The site on the target, a bacterial cyclic nucleotide-binding domain-containing protein, posed a problem of mixed chemistry. A helical face carrying arginine, histidine, tyrosine and aliphatic side chains lay beside strands and a loop bearing both acidic and basic groups. A binder had to cover the nonpolar surface while leaving the neighboring charges paired or solvated. All structures and binding effects described here were computed, and however plausible, they remain unmeasured predictions.

Target sequence: MTAPKGFHSSDLFSKLTVDEIKRLDEVSFTKDFAEGESVFEFNQACSHLYMLMEGTVHLMLPSGDGQFDFAFAKVAKNEIFGLSSLMKSPRYTAAARSMTSSRVLMIEADPLIKILEQNQVVGFDIINAVSRIYYHRYLSMLRKLKDIVDHALEIE

Starting nanobody (VHH) sequence: QVQLVESGGGLVQAGGSLRLSCAVSGRTSDNFVVGWFRQAPGKEREFVATIDWSLGYTLYADSVKGRFTISRDTAKNMVFLQMNSLKIEDTALYYCAVRDLDGAGGYRYPENYDYWGQGTQVTVSS

Here is the predicted structure of the unmutated complex.
Amino acid sequence: MTAPKGFHSSDLFSKLTVDEIKRLDEVSFTKDFAEGESVFEFNQACSHLYMLMEGTVHLMLPSGDGQFDFAFAKVAKNEIFGLSSLMKSPRYTAAARSMTSSRVLMIEADPLIKILEQNQVVGFDIINAVSRIYYHRYLSMLRKLKDIVDHALEIE
Amino acid sequence: QVQLVESGGGLVQAGGSLRLSCAVSGRTSDNFVVGWFRQAPGKEREFVATIDWSLGYTLYADSVKGRFTISRDTAKNMVFLQMNSLKIEDTALYYCAVRDLDGAGGYRYPENYDYWGQGTQVTVSS
């Protein structure tokens, strides 16, 4: 069985050859996560890139005092997450938590990176997609910061 | 609230061209994506094209690449779908949809879009 439902459901992998898809399938699997279960923890060693197939996953940060986690982003269906693994970061910079029963495609990062280095057209497309994700998160944070500053200037 | 109004549908002969418009109002930020989807009778709603409002990045369904062009006019809050070399299989009800970008990716999936227009009919005759 090829993995067209997992890989072809995303534009990121649509240009991979049949052989490349077979190689990724050998290092990929789906896993179900229960409500409240972490897909990965903040600062956990990077191992996989993930893609949400069903359900709801939030990206979370611990509060400054460590008593709470707060969500700063939602992962949409068929979106990749765990992007630190592609940036060759040693650790994830956020936690990912399943908010409802969820199904996640898990792809071993090191074999994936090797395939992308050998297929630079797809590798470039994936880096562009990662850049768009971070850019939109950056814009969202700038908007929130501006709102905070504007509220402070309206005090009186 | 976000409001979407499509226009520009109609009857056209195969090989012809048509331009759809989507007026987008009620947004408070530029951090969103506009998508065009279509639904033929008896079929599921399918992805046609998207444009990222702030970056201008576009994606197309394979079936329309090279024939359709999505664009936006930020001053007029409009999104356009230029459809060239139309085929009979392009006949469908075409919808404009908007998605907030609190998350990223998954632009091809209708369930990821928060607001939808009423649709405009495109009919391609032989």

Residues are numbered sequentially along each chain. Every replacement was made in the binder, and each design was compared with the parent sequence, meaning the best one obtained up to that point.

The first design carried Asn112→Tyr in CDR3, where the asparagine had formed a hydrogen bond to the backbone of target Lys77. With this replacement in place, the binder was predicted to underperform the parent sequence, which was retained. No reliable binding mode emerged. The long aromatic side chain probably could not reproduce a bond made by a short amide close to the target's main chain.

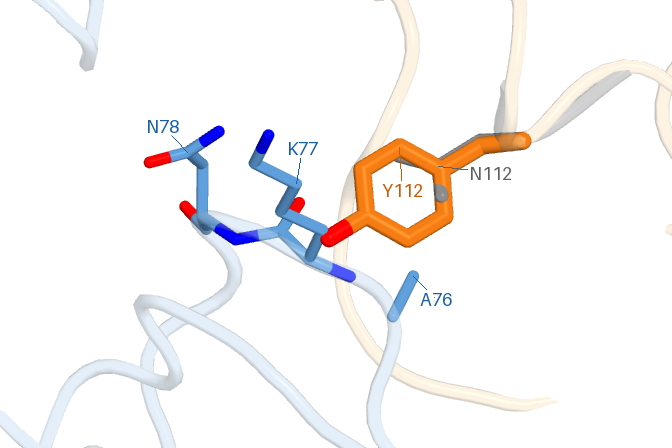
Asn112→Tyr is overlaid on the parent pose near target Ala76, Lys77 and Asn78, with the old side chain in gray, the new one in orange and target residues in blue. Each close-up shows one of several predicted models, with close polar atoms joined by dashes; the text follows the consensus of the predictions, so the two can differ.

Asn112→Asp altered the same contact with the Lys77 backbone while preserving side-chain size. Its predicted effect was to reduce target engagement, and it was discarded. The binder's placement was again uncertain. Aspartate lacks the amide's hydrogen-bond donor, so the two results together suggested that this position needed both a compact shape and the ability to donate.

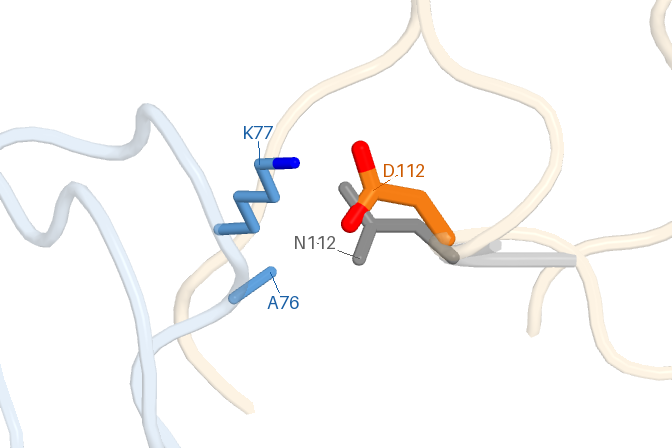
Asn112→Asp is overlaid on the parent pose beside target Ala76 and Lys77.

The next design combined Ser29→Phe in CDR1 with Leu55→Thr in CDR2. The serine had only grazed target Arg143, while the leucine had rested against target Arg132 and Tyr135. The modelled hold on the target became tighter, and this design became the parent sequence. Phe29 lay against Leu139 and Arg143, and Thr55 kept the Tyr135 contact but no longer packed against Arg132. The ring may have added useful nonpolar coverage of the helix, although neither replacement was tested alone and the gain could not be assigned to either.

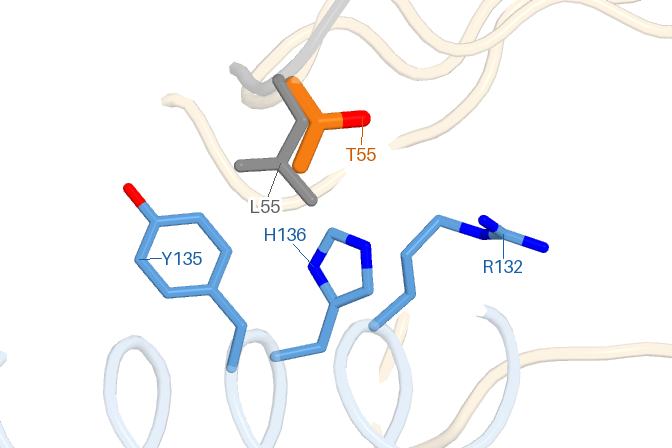
Leu55→Thr is shown with target Arg132, Tyr135 and His136.

Tyr57→Arg replaced a CDR2 ring that had packed against target Arg132. When it was introduced, predicted binding was greatly weakened, and the tyrosine was kept. The complex could not be modelled with confidence. A likely explanation was that an aromatic surface well suited to an arginine neighbor had given way to a repelling positive charge.

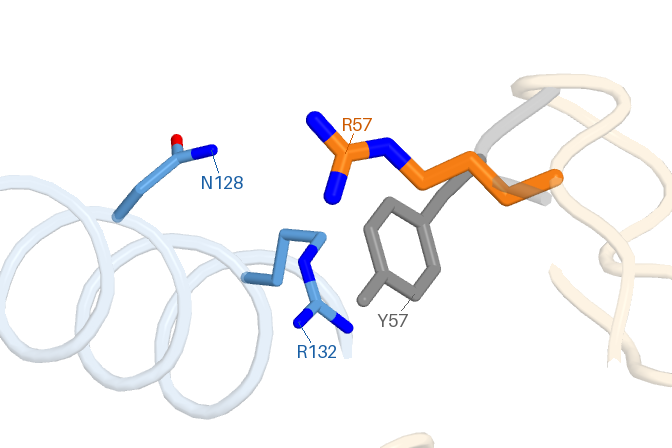
Tyr57→Arg is shown with target Asn128 and Arg132.

Gly105→Phe put a ring at a CDR3 position that, in the parent sequence, made only marginal contact with target Asp11, Ala76 and Glu79. The replacement sharply weakened computed binding and was dropped. No dependable pose was obtained. The loop may have had no room for a side chain here, or it may have relied on backbone angles that glycine adopts most readily.

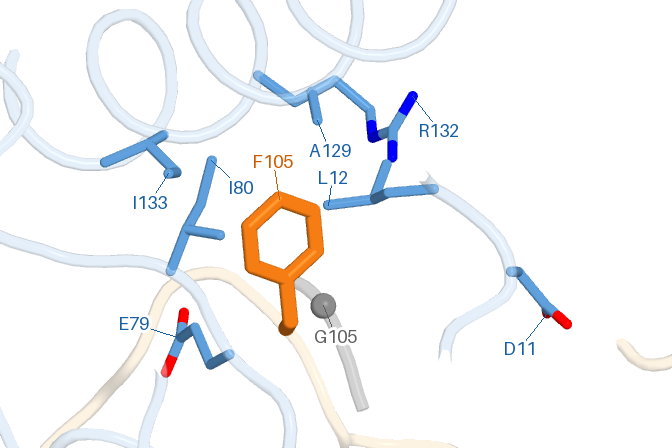
Gly105→Phe is shown among target residues including Asp11, Glu79, Arg132 and Ile133.

Arg99→Lys conserved the charge of a CDR3 residue that lightly touched target Ala76 and Glu79. The resulting binder was predicted to fall far short of the parent sequence, and Arg99 stayed. Its position on the target was poorly defined. The sparse original contacts did not explain so large a loss, though the guanidinium group may have supported the loop or approached Glu79 in a way that lysine could not.

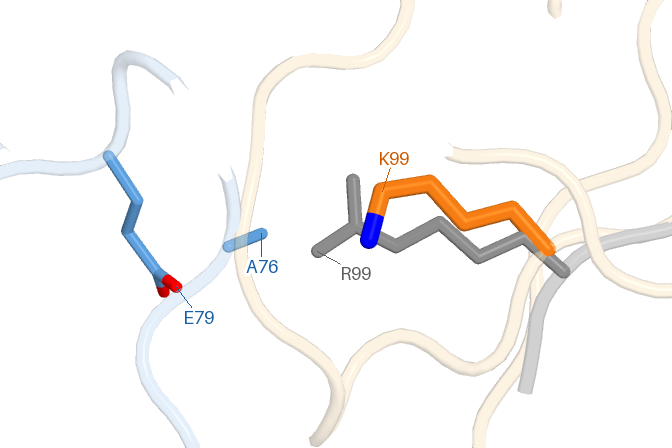
Arg99→Lys is overlaid on the parent pose near target Ala76 and Glu79.

Leu59→Val shortened a CDR2 side chain that had lain against target Asp11. Predicted engagement was comparable to that of the parent sequence, so the leucine remained. Valine scarcely reached Asp11, while binder Asn31 gained contact with target Leu139. Packing between an aliphatic group and a carboxylate was probably worth little, or its loss was offset elsewhere.

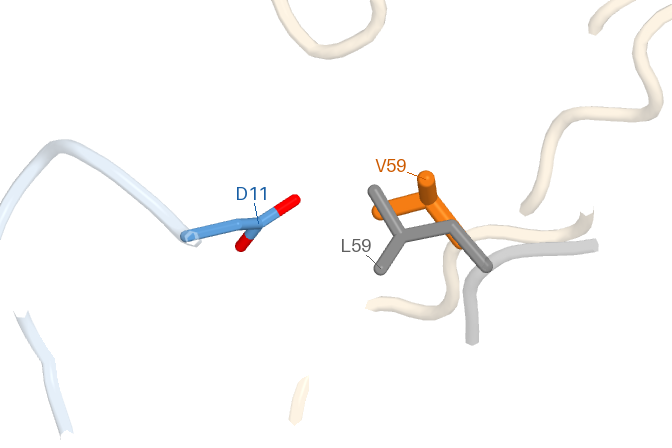
Leu59→Val is shown with target Asp11.

Ser54→Ala removed a hydroxyl from a CDR2 residue at the fringe of target Tyr135, His136 and Leu139. The binder's computed grip tightened, and the replacement was carried forward. Ala54 settled against Tyr135 and binder Asp52 gained packing against His136, although binder Asn31 lost its hydrogen bond to the His136 backbone. A methyl group plausibly suited this largely nonpolar patch better than a hydroxyl with no partner on the target.

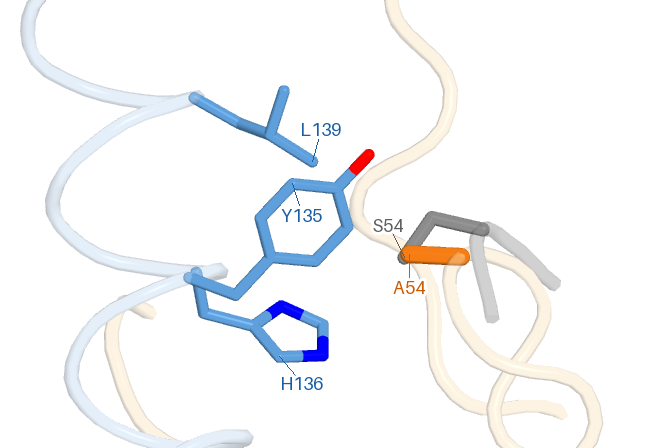
Ser54→Ala is shown with target Tyr135, His136 and Leu139.

Asp52→Glu lengthened the CDR2 acid that hydrogen-bonded to target His136 and packed against it. On its introduction, predicted binding improved greatly, and this design became the parent sequence. Glu52 preserved both interactions and added a salt bridge to target Arg132. Elsewhere in the binder, Thr55 formed a hydrogen bond to Arg132, Asn31 recovered its bond to the His136 backbone and Leu101 packed against His136, while Leu59 lost its packing against Asp11. The extra methylene apparently let one carboxylate reach both Arg132 and His136, which may have drawn the surrounding loops into a better fit.

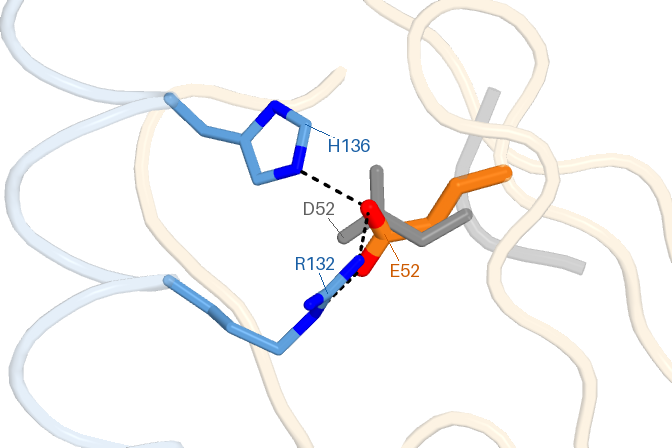
Asp52→Glu is shown with target Arg132 and His136.

Gly105→Ala added only a methyl group to the CDR3 glycine, which by then just brushed target Ala76. The replacement markedly weakened modelled binding and was not retained. No trustworthy arrangement of the complex was found. Because alanine and phenylalanine had both fared badly, the constraint seemed to be a need for glycine itself, through either backbone geometry or very close spacing.

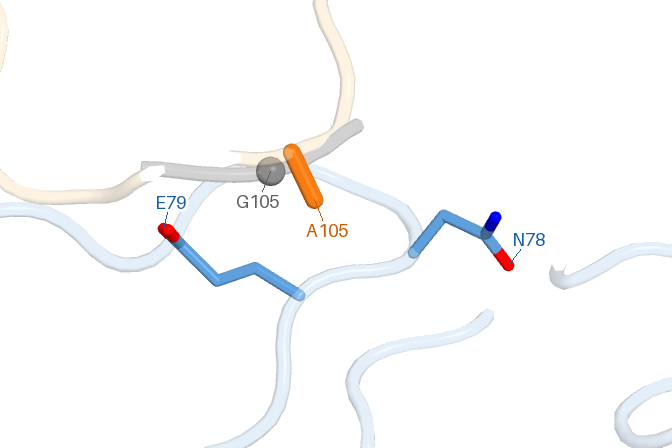
Gly105→Ala is shown with target Asn78 and Glu79.

Gly103→Thr and Gly106→Asp were introduced together in CDR3. Gly103 had made faint contact with target Glu79, Ile133, His136 and Arg137, and Gly106 with target Lys77 and Asn78. With both in place, the binder was predicted to perform far below the parent sequence, and the glycines were kept. The binding mode was unresolved. Added side chains could have crowded the target or distorted this glycine-rich loop, but the individual contributions were unknown.

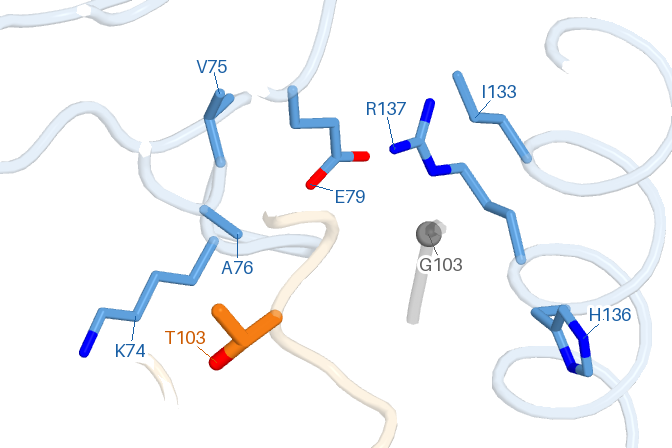
Gly103→Thr is overlaid on the parent pose among target residues including Glu79, Ile133, His136 and Arg137.

Another design paired Thr55→Asp in CDR2 with Leu101→Gly in CDR3. The threonine had hydrogen-bonded to target Arg132 and lain against Tyr135, and the leucine had covered target His136. Computed engagement was severely reduced, and neither replacement was kept. The model gave no convincing placement. Glycine removed the side chain that covered His136, and aspartate put a further negative charge near binder Glu52, so either or both could have been responsible.

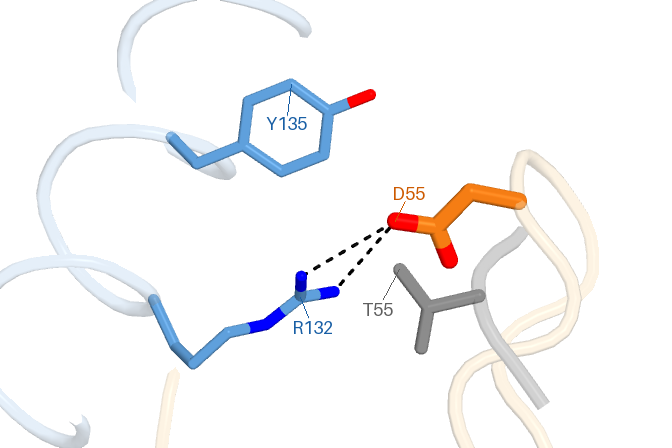
Thr55→Asp is shown with target Arg132 and Tyr135.

Tyr109→Leu exchanged a CDR3 aromatic residue that, in the current parent sequence, packed against target Lys77 and Asn78. The predicted hold was neither appreciably tighter nor looser, and the parent sequence stood. Leucine contacted the same residues, which suggested that the ring and its hydroxyl were dispensable in this setting.

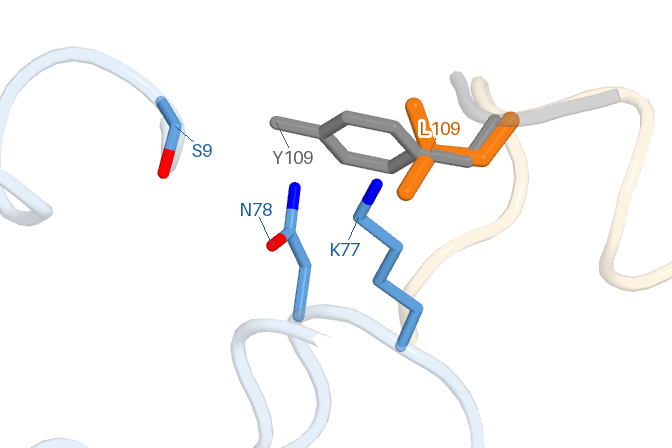
Tyr109→Leu is shown with target Ser9, Lys77 and Asn78.

Ala104→Thr enlarged a CDR3 residue whose backbone hydrogen-bonded to target Glu79 and which fitted against target Arg132 and Ile133. When this replacement was made, modelled binding was much weakened, and alanine was retained. The pose could not be established with confidence. A branched, polar side chain was probably too large for the space and may have pushed the backbone away from Glu79.

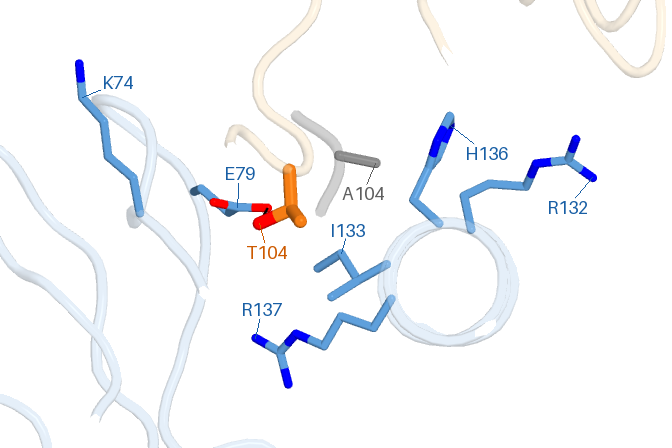
Ala104→Thr is shown among target residues including Glu79, Arg132 and Ile133.

Tyr109→Ile placed a β-branched side chain where the CDR3 tyrosine met target Lys77 and Asn78. It left predicted binding essentially as it was and was not adopted. Isoleucine maintained the same packing, as leucine had, so this position appeared to accept bulky hydrophobic groups of varied shape.

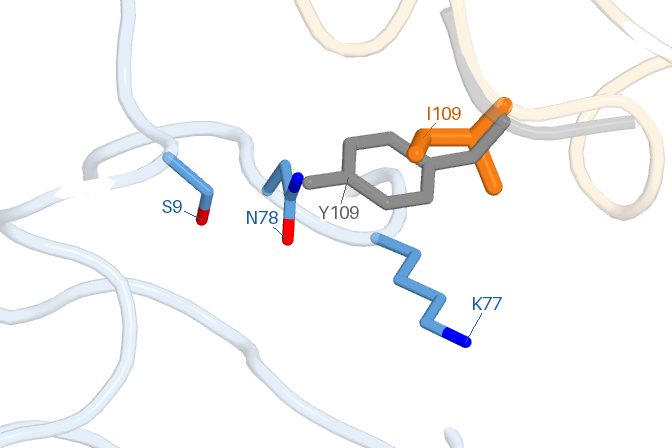
Tyr109→Ile is shown with target Ser9, Lys77 and Asn78.

The best design overall carried Ser29→Phe, Asp52→Glu, Ser54→Ala and Leu55→Thr, leaving CDR3 unchanged. It was predicted to bind far better than the starting nanobody, although confidence in its modelled interface was only moderate.

Final sequence: QVQLVESGGGLVQAGGSLRLSCAVSGRTFDNFVVGWFRQAPGKEREFVATIEWATGYTLYADSVKGRFTISRDTAKNMVFLQMNSLKIEDTALYYCAVRDLDGAGGYRYPENYDYWGQGTQVTVSS

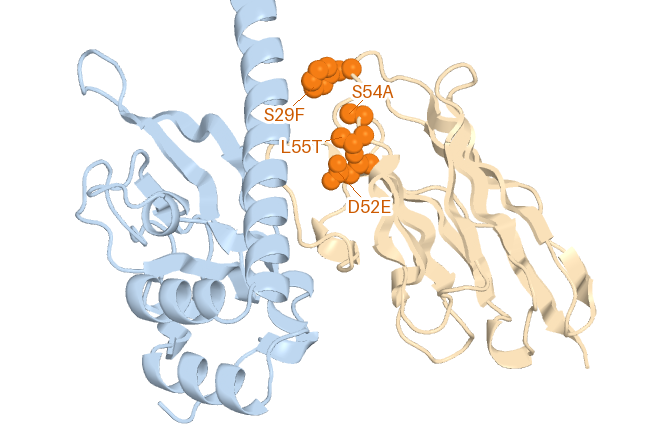
The final complex is shown with the target in pale blue, the binder in pale orange and the side chains that differ from the start as orange spheres.

Taken together, the predictions favored a binder centered on target Arg132 and His136, with a glutamate at binder position 52 long enough to engage both. Around it they favored an aromatic residue at 57 against Arg132 and a small nonpolar one at 54 near Tyr135, although the Ala54 contact was not evident in the final model. Phe29 and Thr55 were favored as a pair, while Asn31 and Leu101 also met His136.

In CDR3, the predictions favored alanine at 104, glycine at 105 and asparagine at 112 for its bond to the target's Lys77 backbone. They also favored arginine at 99, which formed a salt bridge with target Glu79 in the final model. Binder Arg108 and Glu111 paired with target Asp11 and Lys77, respectively, but were not varied, and Glu111 also lay near the like charge of target Glu54. Positions 59 and 109 tolerated the hydrophobic alternatives tried. The models argued against placing positive charge beside Arg132, adding bulk within the binder's 103–106 segment, or assuming that a similar side chain would serve at 99 or 112.